The target was a DUF2283 domain-containing protein, and the binder was an 88-residue minibinder. The site was a largely hydrophobic surface formed by the target's strands and a neighbouring helical stretch, with a few charged and polar groups among them.

Target sequence: MIKYWKDVDILDIKLKEGKYEYSEEIAEGVILDVDERGEIISIEILDISKRLDDFVVEMITRQYLIEGGKEKAGVQI

Starting binder: MKLKLSSNGAFLFSKESAKLFIYILNQIFKVILELPGLSKEELKALTKEEFKELMYEALGSEDPEEVEEIADFVYDNGIFKQIVDSLQ

The predicted pose of the binder on its target:
């Protein structure tokens, strides 16, 4: 399942179900969420609209948009 | 690969590797949008070698070793499959 959190500009790629253990930023703005067995359960890409071509961002918005950022409580940018 | 270079961090933690990973993601979305005649079913049926061939053609890169490692990561961890499966 893929979600685009437009208010914080994050693309979230859920790969599988797992019991979250920790997150690791493996590159600037690329975060892996990892389970207890060291398996990747999701990938979060920050500032995604600034890193992809405009028409790709438009497609991502059309396909995966999630309005609101209830998981992003209190962030003031 | 074991997240491949990621458990060590050497490959995927470099600035160059990050740029290539994002570039590959951009090309995946472009392939989905621009290649006429590839249905969702046809995209889901791509083998790893066919996926890598598409990435090589799209990238036009002369650095095949790094492209191959990133493409392996994207395919082996189900990133490409999840992108295709999530199409409307």
């Amino acid at each position: 399942m893929i979600k685009y959190w437009k208010d914080v500009d994050i693309l979230d790629i859920k790969l599988k179900e797992g019991k979250y253990e920790y997150s690791e930023e493996i590159a600037e703005g690329v975060i892996l969420d990892v389970d207890e067995r060291g398996e990747i359960i999701s990938i979060e890409i920050l500032d995604i609209s600034k890193r992809l071509d405009d028409f790709v961002v438009e497609m991502i918005t059309r396909q995966y948009l999630i309005e609101g950022g209830k998981e992003k409580a209190g962030v003031q940018i | 690969m074991k997240l491949k270079l990621s458990s060590n961090g050497a490959f995927l933690f470099s600035k160059e590797s990050a740029k290539l990973f994002i570039y590959i993601l951009n090309q995946i979305f472009k392939v989905i949008l621009e290649l006429p005649g590839l249905s969702k079913e046809e995209l889901k049926a791509l083998t790893k070698e066919e996926f890598k061939e598409l990435m090589y053609e799209a990238l036009g890169s002369e650095d095949p070793e790094e492209v191959e490692e990133i493409a392996d990561f994207v395919y082996d961890n189900g990133i490409f499959k999840q992108i295709v499966d999530s199409l409307q």

All structures and changes in binding described here were computed, and none was measured.

In the starting model, the binder's first helix laid Phe29 against target Val56, Met59 and Ile60, while its Asn26 hydrogen-bonded to target Asp53. Its fifth helix rested on target Met1, Ile2 and Tyr64. Each step made several swaps in the best design so far, and every swapped residue below is the binder's.

The first step put phenylalanine in place of Leu3, lysine in place of Leu33 and asparagine in place of Leu35. The predicted affinity exceeded that of the starting design. Leu33 had touched target Met59, and lysine, whose long stem can cover hydrophobic surface, also reached Phe55. Positions 3 and 35 made no lasting contact before or after. The binder also shifted and its Lys30 lost a salt bridge to target Asp53, so the gain had no single clear source. All three swaps were kept.

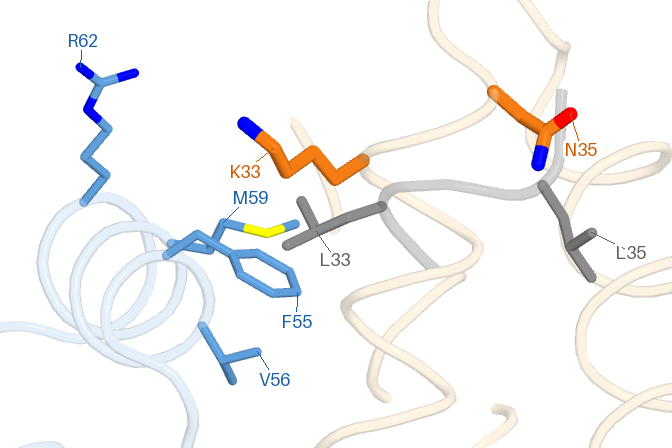
Lysine in place of Leu33 and asparagine in place of Leu35 near target Phe55, Val56, Met59 and Arg62, with old side chains gray, new ones orange and target residues blue. Dashes in these pictures mark polar contacts in a single prediction; the discussion ignores those that don't recur across predictions.

With phenylalanine in place of Asn8, asparagine in place of Phe21 and leucine in place of Ile32, the model looked like a far worse binder than the best design so far. No reliable placement emerged. Phe21 had lain on target Ile13, Ile43 and Ile45, a greasy patch that probably suited a polar amide poorly.

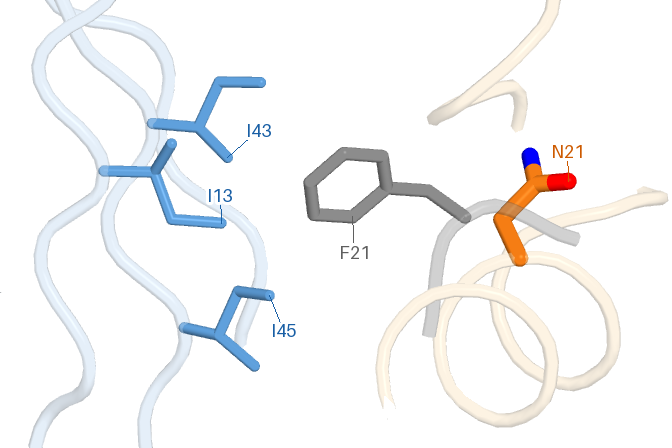
Asparagine in place of Phe21, with target Ile13, Ile43 and Ile45.

Next came tyrosine in place of Phe29, arginine in place of Lys33 and tryptophan in place of Ile79: predicted binding deteriorated sharply. The binder's position became uncertain. All three old residues had packed against the target, Ile79 on its Ile2 and Ile13, and each replacement was larger, so crowding somewhere was plausible.

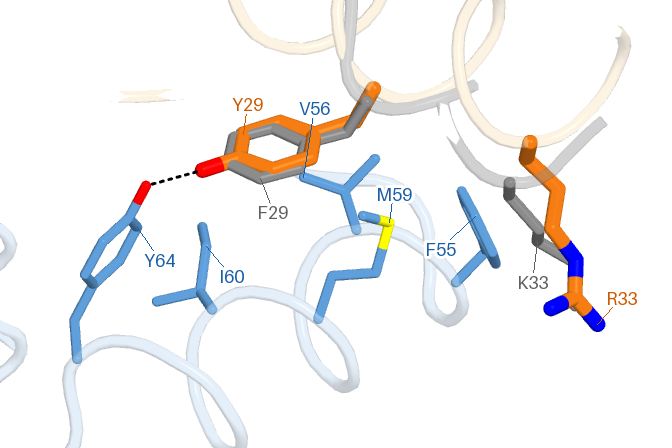
Tyrosine in place of Phe29 and arginine in place of Lys33, with target Phe55, Met59 and Tyr64.

Taken together, phenylalanine in place of Asn8, glutamine in place of Ile22 and serine in place of Phe29 gave a variant expected to bind far less tightly. It could not be placed reliably. Ile22 had covered target Ile45 and Arg51, and Phe29 had spanned target Val56, Met59, Ile60 and Tyr64. Polar replacements probably left these surfaces poorly covered.

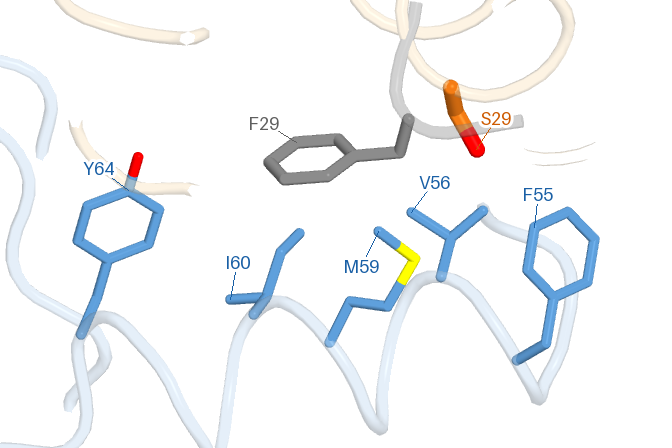
Serine in place of Phe29, overlaid on the earlier pose, with target Val56, Met59, Ile60 and Tyr64.

A variant with isoleucine in place of Phe13, arginine in place of Lys15 and valine in place of Ala18 was judged worse in predicted binding. Position 13 still only grazed target Ile26, and position 15 still met target Ala27. Valine added that alanine to its predecessor's partners, target Ile26 and Val30. These contacts did not explain the decline.

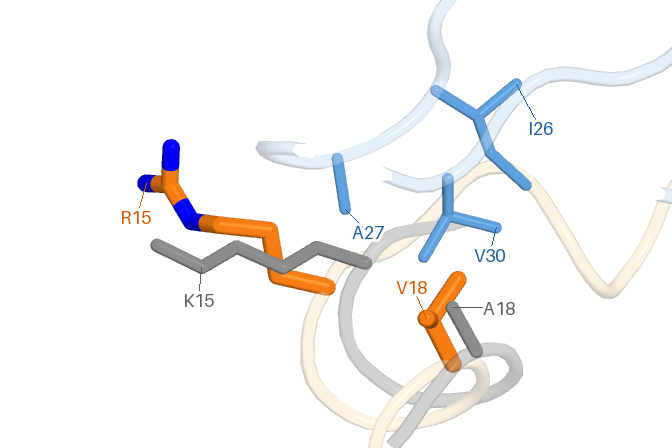
Valine in place of Ala18 and arginine in place of Lys15, with target Ile26, Ala27 and Val30.

Leucine in place of Ala10, glycine in place of Leu12 and glycine in place of Ala18 proved far inferior in computed binding to the best design so far. No dependable complex formed. Leu12 had rested on target Ile26, Leu32 and Ile43, and Ala18 on target Ile26 and Val30. Glycine removed both side chains and may also have loosened the helix.

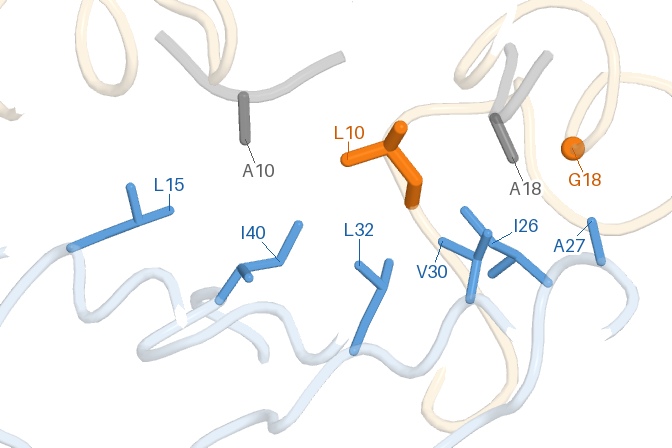
Glycine in place of Ala18 and leucine in place of Ala10, with target Leu15, Ile26, Val30 and Ile40.

The predicted affinity conferred by leucine in place of Phe29, phenylalanine in place of Ile83 and methionine in place of Leu87 trailed far behind. Leucine kept the ring's partners, and Phe83 reached target Tyr64 as well as Ile2. Elsewhere, contacts were both gained and lost, including the packing of binder Asn26 on target Asp53. Nothing clearly accounted for so large a fall.

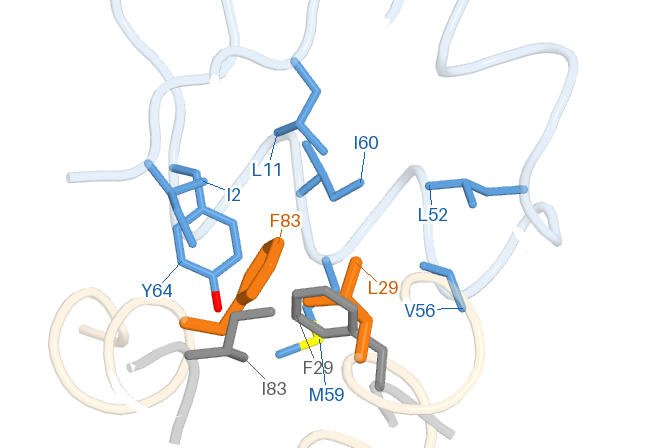
Leucine in place of Phe29 and phenylalanine in place of Ile83, with target Ile2, Val56, Ile60 and Tyr64.

With isoleucine in place of Leu12, histidine in place of Phe29 and glutamine in place of Leu87, the model looked like a much poorer binder. Its position was unresolved. Leu87 had only brushed the target, so the likelier causes were the smaller, more polar ring at 29 or the altered branching at 12.

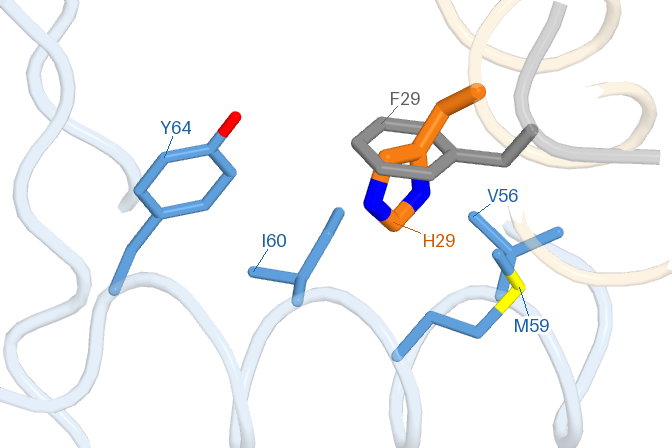
Histidine in place of Phe29, overlaid on the earlier pose, with target Val56, Met59, Ile60 and Tyr64.

Then came lysine in place of Gly9, tyrosine in place of Phe29 and lysine in place of Glu57: predicted binding improved. Gly9 had made no stable contact, whereas lysine hydrogen-bonded to the backbone of target Arg37 and lay against Glu39, whose charge complements its own. Its neighbours Asn8 and Ala10 gained backbone hydrogen bonds to target Ile40 and Gly38, apparently fastening the loop. Tyr29 still covered target Val56, Met59 and Ile60 but traded Tyr64 for Gln63, gaining a hydrogen bond. Position 57 stayed out of contact.

All three swaps were carried forward. Since tyrosine at 29 had fared badly alongside Arg33 and Trp79, its effect seemed to depend on its company.

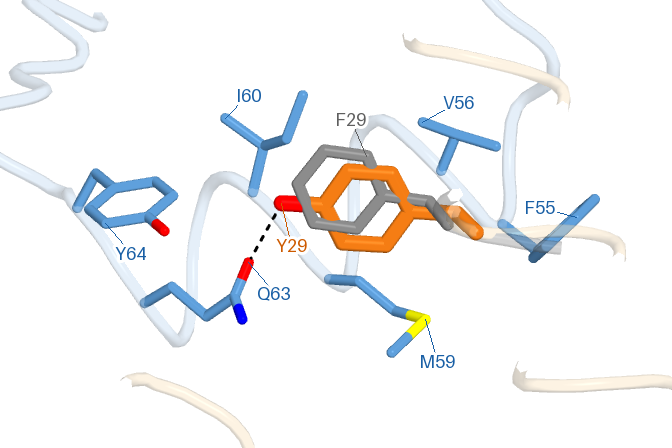
Tyrosine in place of Phe29, with target Val56, Met59, Ile60 and Gln63.

Phenylalanine in place of Ala10, phenylalanine in place of Tyr29 and tyrosine in place of Gln82 were together expected to bind much less tightly than the new best design. The binder shifted, and its loop lost the hydrogen bonds at positions 8 to 10. Phe29 lacked the bond to target Gln63, and Tyr82 only skimmed the target, whereas glutamine had bonded to the backbone of its Met1 and Ile2. Any of these losses could have mattered.

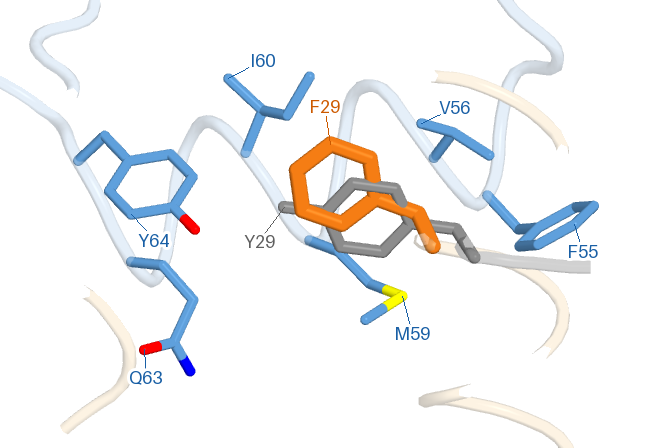
Phenylalanine in place of Tyr29, with target Val56, Ile60, Gln63 and Tyr64.

A variant with proline in place of Phe13, arginine in place of Lys15 and tryptophan in place of Gln82 was rated far worse in predicted binding. It found no trustworthy position. Phe13 had by now settled on target Ile26, Leu32, Ile40 and Ile43, a surface proline could hardly cover. Tryptophan probably could not reproduce glutamine's hydrogen bonds either.

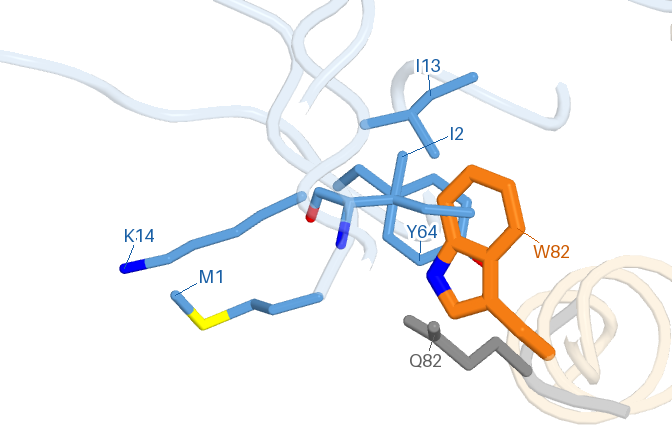
Tryptophan in place of Gln82, overlaid on the earlier pose, with target Met1, Ile2 and Tyr64.

Phenylalanine in place of Ala18, histidine in place of Asn26 and arginine in place of Phe73 gave far inferior computed binding. The arrangement was again uncertain. Asn26 had bonded to both the backbone and side chain of target Asp53, a geometry histidine might not match. The other swaps risked crowding target Val30 and putting a charge against its Leu15, Ile40 and Ile43.

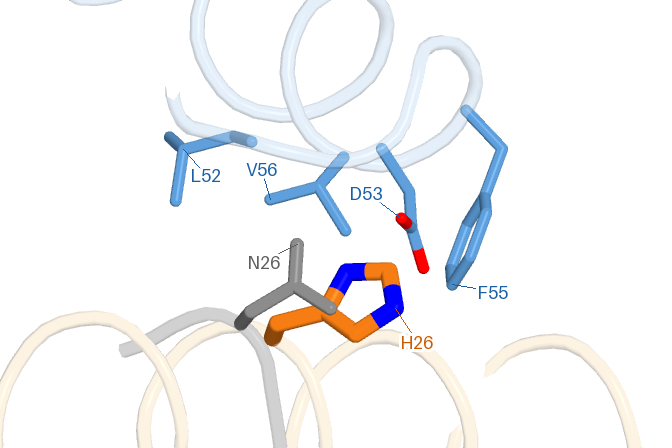
Histidine in place of Asn26, overlaid on the earlier pose, with target Leu52 and Asp53.

The predicted affinity conferred by glutamine in place of Met1, leucine in place of Phe21 and methionine in place of Ile24 surpassed that of the best design so far. Leucine kept target Ile43 but gave up Ile13 and Ile45, and the other two positions had no persistent contacts. The contacts left the gain unexplained, though position 21 evidently did not need a ring. All three swaps were retained.

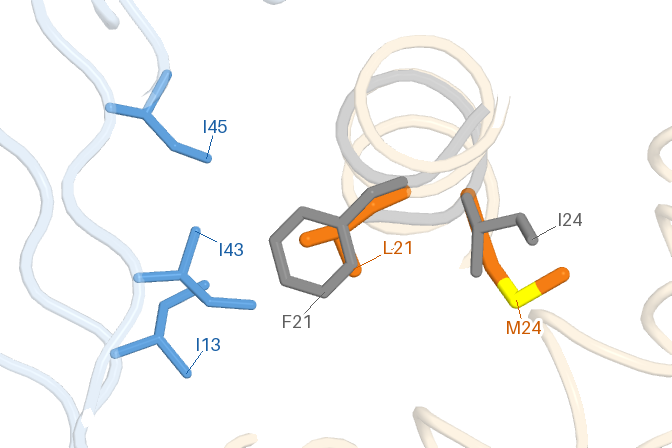
Leucine in place of Phe21 and methionine in place of Ile24, with target Ile13, Ile43 and Ile45.

With phenylalanine in place of Lys15, phenylalanine in place of Tyr29 and alanine in place of Ser86, the model looked like a far weaker binder. No firm placement resulted. Lys15 had touched target Ala27, while Tyr29 and Ser86 had both engaged target Gln63. Removing two hydroxyls there may have contributed, although serine's bond had come from its backbone.

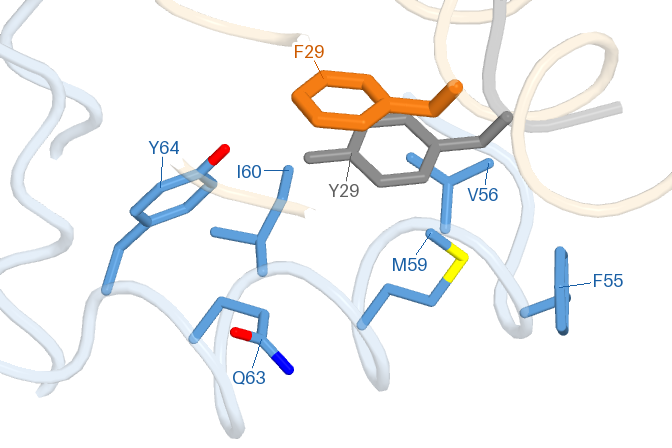
Phenylalanine in place of Tyr29, with target Met59, Ile60, Gln63 and Tyr64.

There followed histidine in place of Lys30, glycine in place of Ser86 and phenylalanine in place of Leu87: predicted binding declined. Histidine stayed on target Phe55 and gained a hydrogen bond to Asp53, and Phe87 settled on target Met59. Glycine kept the backbone bond to target Gln63 but lost serine's packing on Gln63 and Tyr64, which perhaps outweighed those gains.

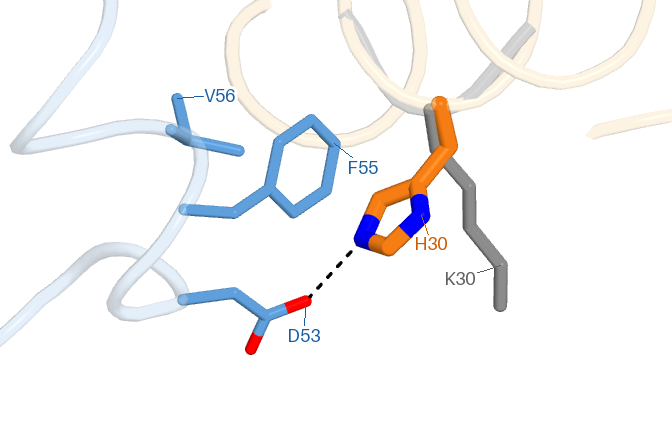
Histidine in place of Lys30, with target Asp53, Phe55 and Val56.

Leucine in place of Ser7, isoleucine in place of Lys30 and isoleucine in place of Lys33 were together expected to bind less tightly. Both isoleucines still lay on target Phe55, and Ile33 added Met59. However, Leu7 lost serine's faint contact with target Glu39, and binder Asn8 and Lys9 lost their hydrogen bonds to the target. The loosened loop was a plausible cause.

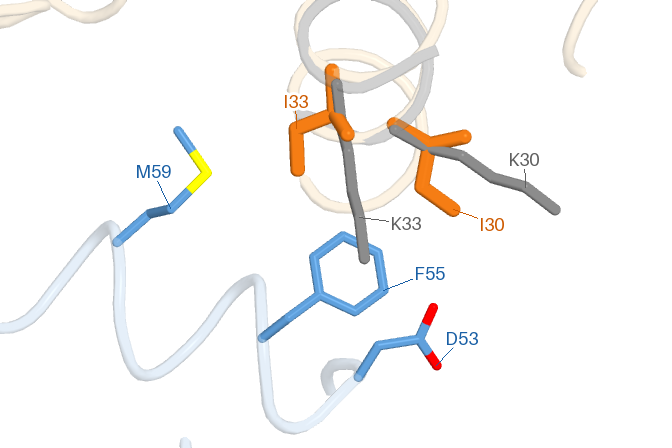
Isoleucine in place of both Lys30 and Lys33, with target Asp53, Phe55 and Met59.

A variant with isoleucine in place of Lys9, methionine in place of Leu25 and glycine in place of Lys33 was judged far worse in predicted binding. Ile9 lay on target Ile40, leaving Arg37 and Glu39, and the neighbouring backbone bonds disappeared. Gly33 no longer reached target Phe55. Met25 made fuller contact than leucine with target Leu11 and Ile13, apparently too little to compensate.

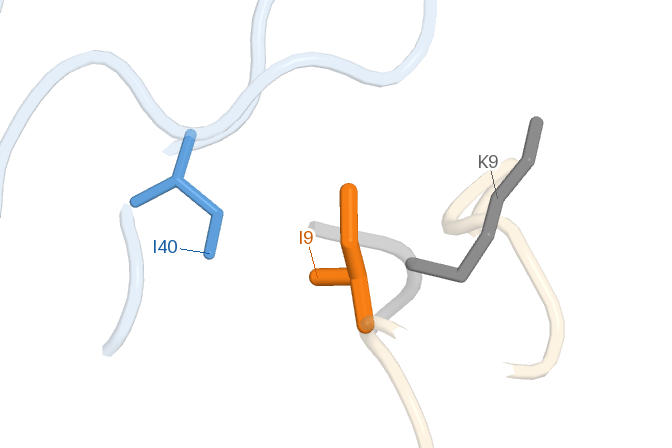
Isoleucine in place of Lys9, with the old binder overlaid on the new pose, beside target Ile40.

Glycine in place of Asn8, glutamate in place of Ala10 and phenylalanine in place of Tyr29 gave computed binding far inferior to the best design so far. Positions 8 and 10 lost their hold, perhaps because glycine made the loop floppier and glutamate brought like charge near target Glu39. Phe29 kept its packing on target Val56, Met59 and Ile60 but lost Gln63.

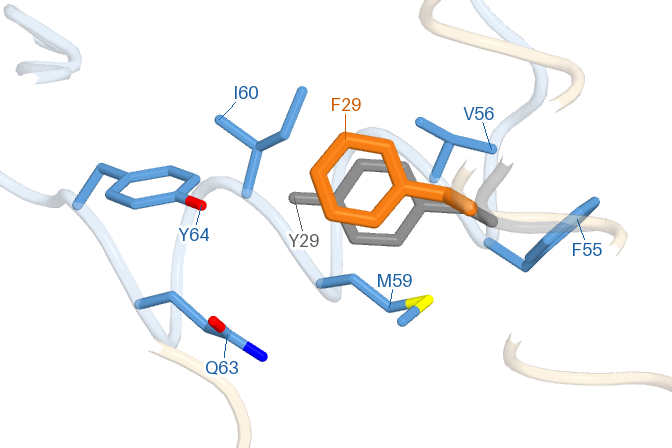
Phenylalanine in place of Tyr29, with target Val56, Met59, Ile60 and Gln63.

The best design overall came from the thirteenth step and carried Gln1, Phe3, Lys9, Leu21, Met24, Tyr29, Lys33, Asn35 and Lys57. It was predicted to bind far better than the starting design, with a confidently modelled interface.

Final binder: QKFKLSSNKAFLFSKESAKLLIYMLNQIYKVIKENPGLSKEELKALTKEEFKELMYKALGSEDPEEVEEIADFVYDNGIFKQIVDSLQ

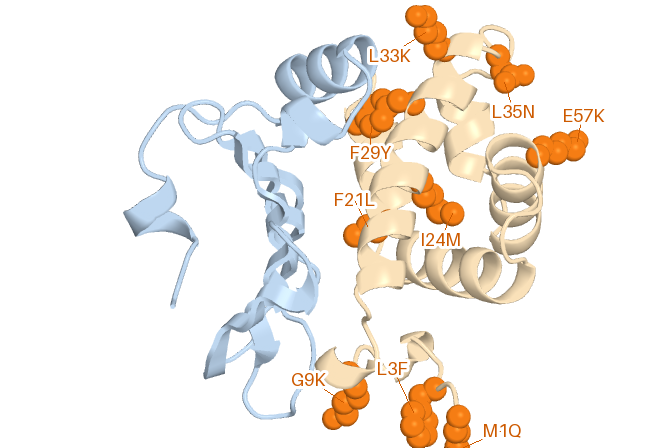
The whole final complex, with the target pale blue, the binder pale orange and side chains that differ from the start as orange spheres.

No swap was tested alone, so the lessons are inferences. The predictions favored an aromatic ring at binder position 29 over target Val56, Met59 and Ile60, with tyrosine also bonding to Gln63. They favored a binder loop of Asn8, Lys9 and Ala10 hydrogen-bonded along target Arg37 to Ile40. The target's strands suited hydrophobic side chains at binder positions 13, 21, 22, 73 and 79, with a small alanine at 18. Binder Asn26 and Gln82 supplied amides for target Asp53 and the Met1 and Ile2 backbone, Ser86 fitted against target Gln63 and Tyr64, and lysines at 30 and 33 covered target Phe55.

The predictions disfavored variants with glycine at contact positions, small polar residues on the hydrophobic patches, or bulky rings at 10, 18 and 82. Extra hydrophobic contact elsewhere did not rescue designs that lost the loop's hydrogen bonds.